Researcher: The target is a DUF4468 domain-containing protein from Chitinophaga. Its site combines a loop bearing hydrophobic side chains with several nearby lysines.

Target sequence: MKHFVLPLVALFMSVSSVKAQTANDVFDRETKLTYMGIDFTKARIIGDAGANTDDIVDHQYPNINQKVVNEPKKFDLAGAFKRSEVSTAIGPVNKRNKKIDPDKIKSDDSDDYQALKPEDVATLVSGFDFEGKTGLGLLFVMEGFNKTKKQISMYVTLVDMKAKKVLFTERMEGALGMAFGYTNVYLTGIKKVIDAIEKKQYKEWKSTYGG

Starting minibinder, 65 residues: DIPDFYLDDDGYEYKDKENKKAVIEYLLEMAKIPANPEALQKLSDKELNDYIRYMLENGKIEFAF

The two are predicted to dock like this:
């Protein structure tokens, strides 16, 4: 009778001392928050058949991301999340946005304005290269630019960047104002979302997700 | 070149007199508003923003983006 004995291989797992984030950390004003920018990789442009999507992907999306971080008094993310300051790191999202296929972002289907679910955001975050960053991240996952409704929609998303996990995500809309150029029109909607976080949503999220 | 301008609930803070002039000239050219650019330049920033908002809200201008 032939006995086959498998050698016991001791698997040494590296133990990291990096602390996991929780949703409650969002509401701890002493927990560092990093703004990771606006991910447009799932975004659709609804009701604008004439949109110059090559220009939008190549120039407008990076311009939108840069302007939010360049104008912190206007786009007051620190005030919205009750911090004295917020670190910014838009490089990773800009790398992702450069890979968007401009031929695949227009839509004439109004249902595409509400096409994303929280599980889609979780999938996106699980594949997001945070480039070694750790701690609490803020990511805007853009869903749609709706020319007919004159609105944008996005998922405001709080993440554990090390774990690549969504702590929570919430769909918000921003009405578009008057502006010169696509970048600035988009930014009027983004500012509405940030202002609504400051005026209302932070407190409601603290009640819902805070502990 | 498209001058920097966007109008939200807080209004727009013009960067300088040249930015304000460029916004006025672009607005009049692109929206085909029959107004005197020098008269608009003399408005305060708030008055100019209120004028632009009034024109948009009353359908005196349409701005395609």
């Amino acid at each position: 009778m032939k006995h086959f004995v498998l050698p016991l291989v001791a698997l040494f797992m590296s133990v990291s001392s990096v602390k996991a984030q929780t949703a409650n950390d969002v509401f701890d004003r002493e927990t560092k928050l990093t703004y990771m920018g606006i991910d447009f990789t799932k975004a659709r442009i609804i009701g604008d058949a004439g949109a110059n999507t090559d220009d939008i992907v190549d120039h407008q999306y990076p311009n939108i991301n840069q302007k939010v971080v360049n104008e912190p008094k206007k786009f007051d993310l620190a005030g919205a999340f009750k911090r004295s300051e917020v670190s910014t790191a838009i490089g990773p999202v800009n790398k992702r946005n450069k890979k968007i296929d401009p031929d695949k972002i227009k839509s004439d289907d109004s249902d595409d304005y509400q096409a994303l679910k929280p599980e889609d955001v979780a999938t996106l975050v699980s594949g997001f290269d945070f480039e070694g960053k750790t701690g609490l991240g803020l990511l805007f996952v853009m869903e749609g630019f709706n020319k007919t409704k004159k609105q944008i929609s996005m998922y405001v998303t709080l993440v554990d960047m090390k774990a690549k996990k969504v702590l929570f995500t919430e769909r918000m809309e921003g009405a578009l104002g008057m502006a010169f150029g696509y970048t600035n029109v988009y930014l009027t909607g983004i500012k509405k979302v940030i202002d609504a976080i400051e005026k209302k949503q932070y407190k409601e999220w603290k009640s819902t997700y805070g502990g | 070149d498209i001058p920097d301008f966007y109008l939200d609930d807080d209004g727009y803070e013009y960067k300088d007199k040249e930015n304000k002039k460029a916004v006025i000239e672009y607005l009049l050219e692109m929206a085909k508003i029959p107004a005197n650019p020098e008269a608009l330049q003399k408005l305060s920033d708030k008055e100019l923003n209120d004028y632009i908002r009034y024109m948009l809200e009353n359908g005196k201008i349409e701005f395609a983006f």

How does the binder engage this site?

Modeller: Its N-terminal loop runs along target Met178 to Phe180, while its aspartates pair with target lysines. All structures and binding effects here come from evaluating computed interfaces, not from measurement.

Researcher: The first round changes binder Val23 to Ile and Leu27 to Lys. Val23 rests on target Phe180, which Leu27 only grazes. What happens?

Modeller: The pair is predicted to be strongly deleterious, so the start remains the current lead. No reliable pose emerges. Added bulk or charge may disturb the hydrophobic surroundings of Phe180.

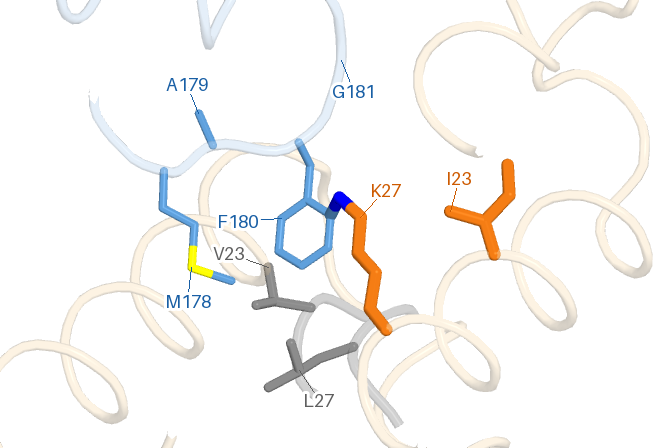
Binder Val23 to Ile and Leu27 to Lys near target Phe180, with old side chains gray, new ones orange and target residues blue. Only one of the repeated predictions is pictured each time, with dashes for its possible hydrogen bonds; a bond that most other predictions lack is treated as absent in the text.

Researcher: What about binder Asp4 to Gly? The aspartate forms a salt bridge with target Lys67 and a hydrogen bond with Asn184, close to Glu71.

Modeller: That is expected to reduce affinity greatly and is dropped. The binder's placement becomes uncertain, probably because glycine gives up both side-chain interactions.

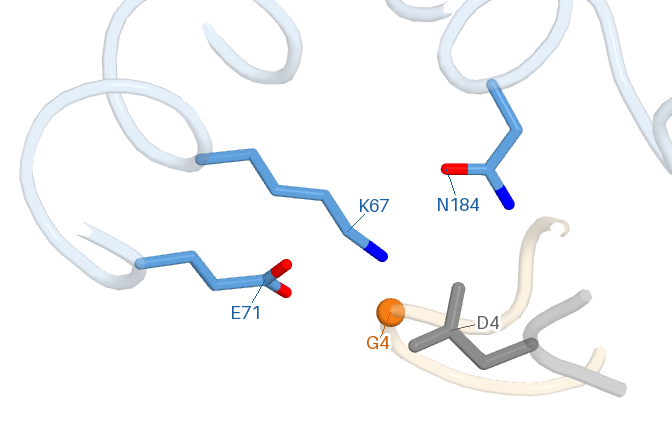
Binder Asp4 to Gly, overlaid on the earlier pose, with target Lys67, Glu71 and Asn184.

Researcher: And binder Ile2 to Ser with Tyr6 to Trp? Ile2 touches target Phe180; Tyr6 hydrogen-bonds to target Glu71 and lies against Lys74, Ala179, Asn184 and Thr188.

Modeller: Together they are predicted to be damaging, and neither is kept. With no dependable pose, I can only suggest that serine loses hydrophobic contact or tryptophan fits poorly.

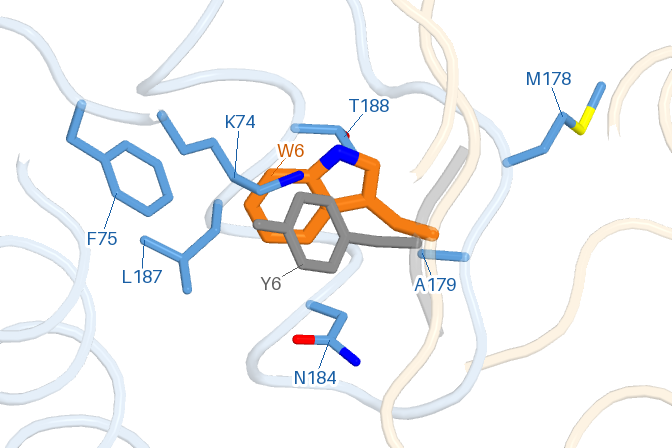
Binder Tyr6 to Trp among target Lys74, Phe75, Asn184 and Thr188.

Researcher: Binder Leu7 lies against target Met178, and their backbones hydrogen-bond. How does Leu7 to Trp fare?

Modeller: It is expected to reduce affinity sharply, so leucine stays. The complex has no well-defined arrangement; the indole may be too bulky here.

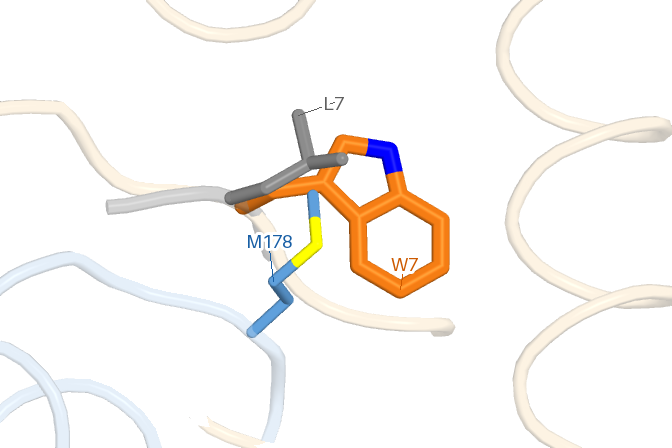
Binder Leu7 to Trp beside target Met178.

Researcher: Next come binder Leu56 to Lys and Phe63 to Tyr. Both original residues contact target Met178, and Phe63 also meets target Ala179.

Modeller: This round is predicted to be very damaging, leaving the current lead unchanged. There is no trustworthy pose. A charge beside methionine could be costly, but the mutations aren't separated.

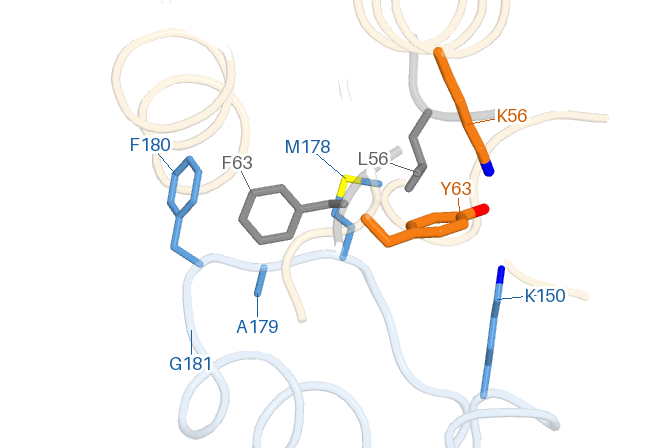
Binder Leu56 to Lys and Phe63 to Tyr near target Met178 and Ala179.

Researcher: What of binder Ile2 to Glu, at target Phe180, with Phe63 to Asp, at target Met178 and Ala179?

Modeller: The combination is predicted to be neutral and isn't carried forward. Glu2 touches target Phe180 and Gly181, while Asp63 contacts target Met178 and hydrogen-bonds to the Ala179 backbone. Gains may be offset by losses, including the backbone bond between binder Phe5 and target Phe180.

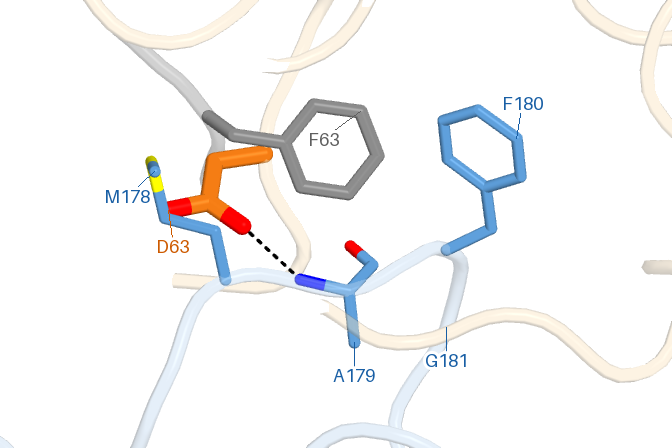
Binder Phe63 to Asp beside target Met178 and Ala179.

Researcher: Suppose binder Phe63 to Asn, at that same spot, comes with Ala64 to Ile, where alanine has no lasting target contact?

Modeller: That is expected to enhance affinity, and it becomes the current lead. Asn63 hydrogen-bonds to the backbone of target Gly177 and Ala179 and touches Met178 and Val185. Ile64 makes no consistent contact, while binder Asp9 gains a salt bridge to target Lys192. An amide plausibly suits the loop's exposed backbone, though either mutation could contribute.

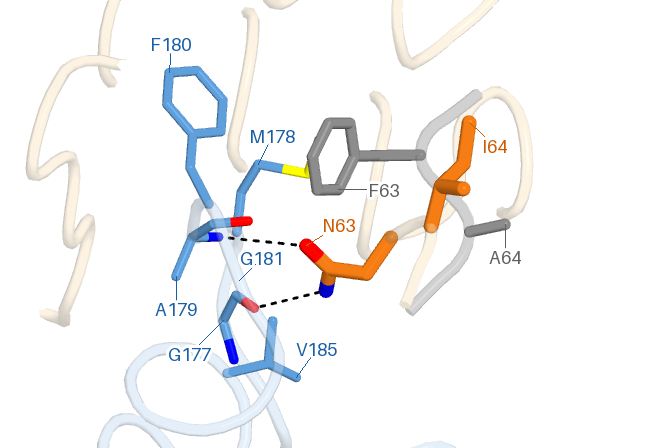
Binder Phe63 to Asn and Ala64 to Ile near target Gly177, Ala179 and Val185.

Researcher: How about binder Asp4 to Arg, replacing the partner of target Lys67 and Asn184?

Modeller: It is predicted to be highly deleterious, so aspartate stays. No clear pose results. Arginine may repel Lys67, but the glycine result suggests that losing the carboxylate is itself costly.

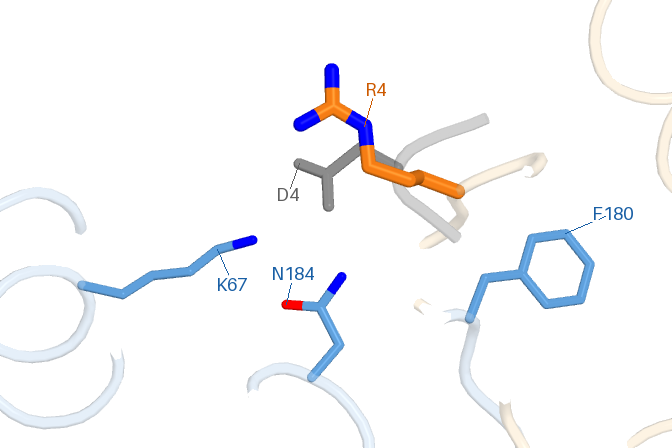
Binder Asp4 to Arg, overlaid on the earlier pose, with target Lys67 and Asn184.

Researcher: Now take binder Tyr6 to Gln and Phe65 to Tyr. Tyr6 sits against target Lys74, Phe75, Asn184 and Thr188, and Phe65 against target Phe145, Lys147, Tyr182 and Val185.

Modeller: They are expected to reduce affinity substantially and are discarded. The binding geometry is unresolved. Glutamine may lack the ring's packing surface, or the added hydroxyl may suit a largely hydrophobic patch poorly.

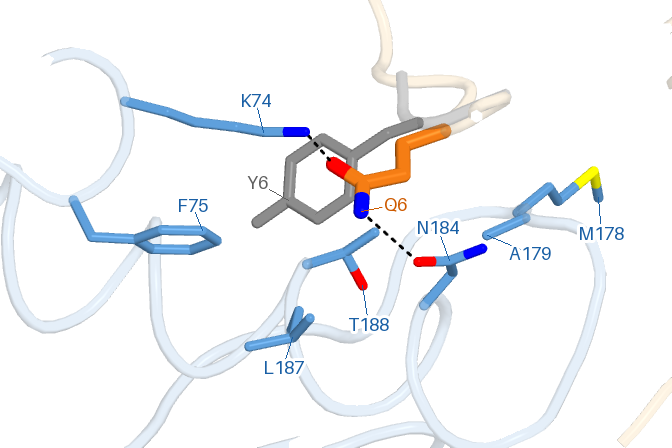
Binder Tyr6 to Gln among target Lys74, Phe75, Asn184 and Thr188.

Researcher: Binder Leu56, in the third helix, now touches target Gly177 and Met178. What does Leu56 to Tyr do?

Modeller: This mutation is predicted to be strongly advantageous and joins the current lead. Tyr56 keeps both contacts, reaches target Leu176 and hydrogen-bonds to its backbone. Binder Ile64 also settles against target Met178 and Phe180, although binder Asp9 loses its salt bridge. Tyrosine probably helps by extending the hydrophobic contact while adding a polar anchor.

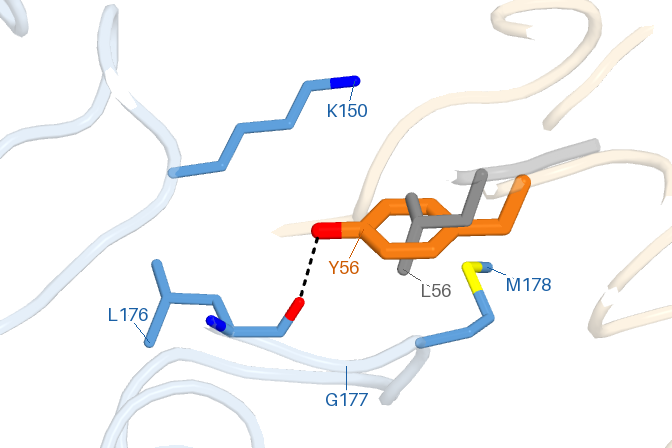
Binder Leu56 to Tyr with target Leu176, Gly177 and Met178.

Researcher: And binder Asn19 to His with Glu62 to Asp? Asn19, in the first helix, has no persistent target contact; Glu62 pairs with target Lys150.

Modeller: The round is predicted to be beneficial, so both enter the current lead. Asp62 keeps the salt bridge and His19 stays uninvolved. Binder Ile64 gains a backbone bond to target Ala179, and binder Tyr6 a hydrogen bond to target Glu71. The shorter acid might draw its loop closer, but neither mutation is isolated.

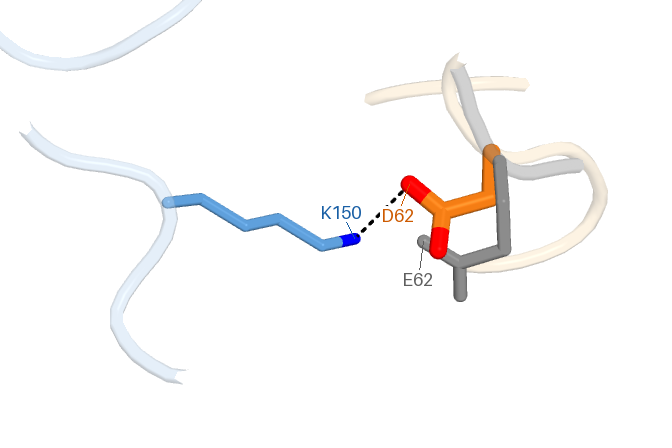
Binder Glu62 to Asp beside target Lys150.

Researcher: What about binder Asp8 to Glu and Asp10 to Tyr? Asp8 bridges target Lys74 and Lys191; Asp10 also pairs with Lys191, near target Asp195.

Modeller: They are predicted to be severely damaging and aren't adopted. Glu8 holds only Lys74, and Tyr10 finds no stable partner. Losing the salt bridges to Lys191 is a likely cause.

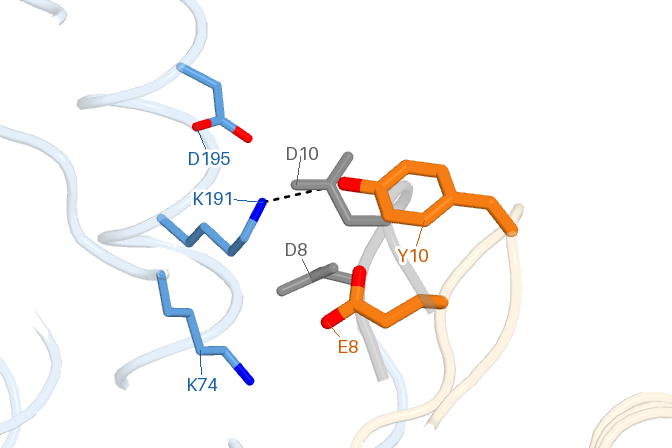
Binder Asp8 to Glu and Asp10 to Tyr with target Lys74, Lys191 and Asp195.

Researcher: Consider binder Val23 to Phe and Asn63 to Asp. Val23 meets target Phe180; Asn63 bonds to the target backbone at Gly177 and Ala179 and touches Val185.

Modeller: That is expected to reduce affinity greatly, and the current lead stands. No convincing pose appears. Phenylalanine may crowd Phe180, or the amide's hydrogen-bond donor may be missed. Asp63 was tolerated in an earlier pair, but there it replaced phenylalanine.

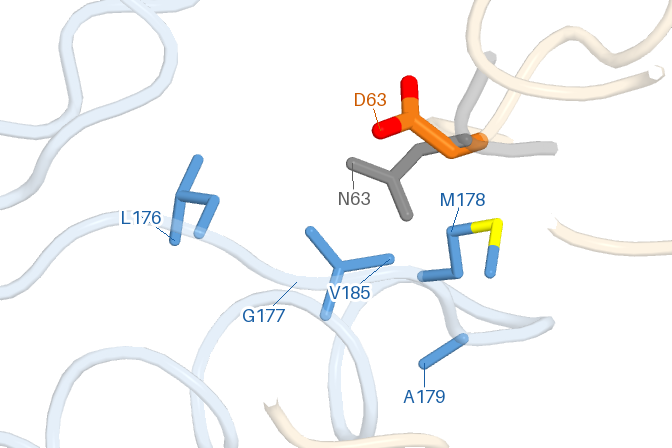
Binder Asn63 to Asp near target Gly177, Ala179 and Val185.

Researcher: And binder Pro3 to Met with Phe5 to Val? Both original residues touch target Phe180. Phe5 also contacts target Met178, and its backbone bonds to Phe180 and Asn184.

Modeller: The pair is predicted to be strongly deleterious and is set aside. Both replacements still reach Phe180, but Val5 loses Met178 and Asn184, and binder Asp8 loses its bridge to target Lys74. A smaller side chain or a looser backbone may shift the loop.

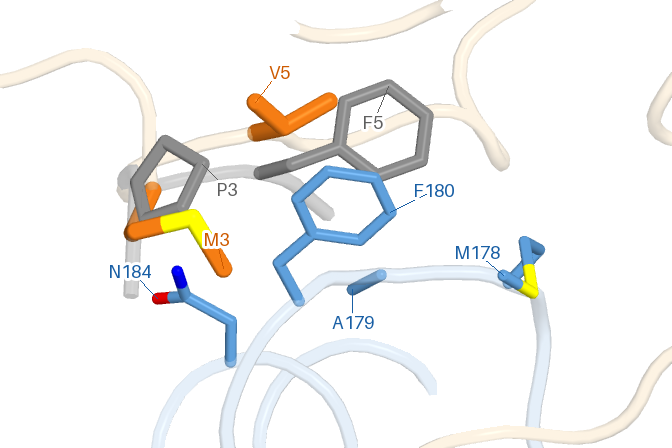
Binder Pro3 to Met and Phe5 to Val with target Met178, Phe180 and Asn184.

Researcher: What does binder Leu7 to Tyr do, where leucine contacts target Met178 and pairs with its backbone?

Modeller: It is expected to reduce affinity markedly, so leucine is retained. Tyr7 keeps those interactions and adds target Gly177, but binder Phe5 loses Met178 and binder Ile64 loses its bond to target Ala179. As with tryptophan, a large ring may displace its neighbours.

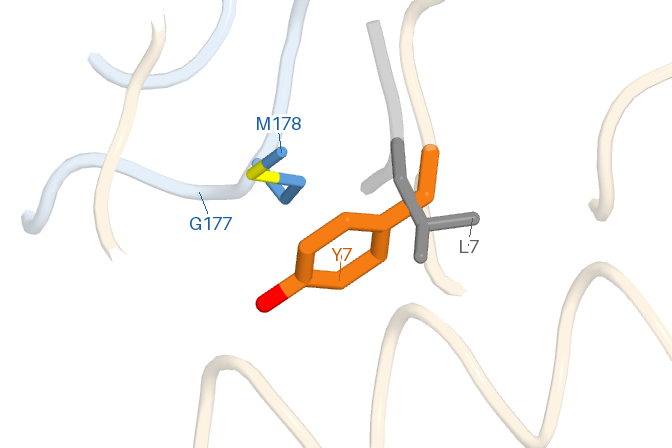
Binder Leu7 to Tyr beside target Gly177 and Met178.

Researcher: Which design ranks highest overall?

Modeller: The one carrying binder His19, Tyr56, Asp62, Asn63 and Ile64, which together are expected to enhance affinity greatly over the start. Its interface is confidently predicted.

Final sequence: DIPDFYLDDDGYEYKDKEHKKAVIEYLLEMAKIPANPEALQKLSDKELNDYIRYMYENGKIDNIF

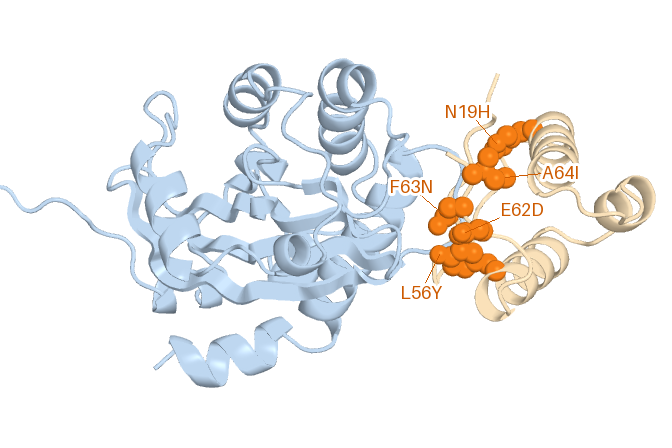
The final complex, with the target pale blue, the binder pale orange and side chains that differ from the start as orange spheres.

Researcher: So what does this target want from a binder?

Modeller: The predictions favor hydrophobic cover for target Met178 and Phe180, supplied by binder residues including Pro3, Phe5, Leu7, Val23 and Ile64, with aromatic Tyr6 and Phe65 on neighbouring patches. They favor hydrogen bonds to the target loop's backbone, from the binder's main chain and from Tyr56 and Asn63. Aspartates at binder positions 4, 8, 10 and 62 complement target Lys67, Lys74, Lys191 and Lys150.

They disfavor losing binder Asp4 or putting large rings at position 7. Paired mutations also caution, less specifically, against enlarging Val23, placing lysine at 27 or 56, replacing Phe5 or Tyr6, and disturbing the acids around target Lys191.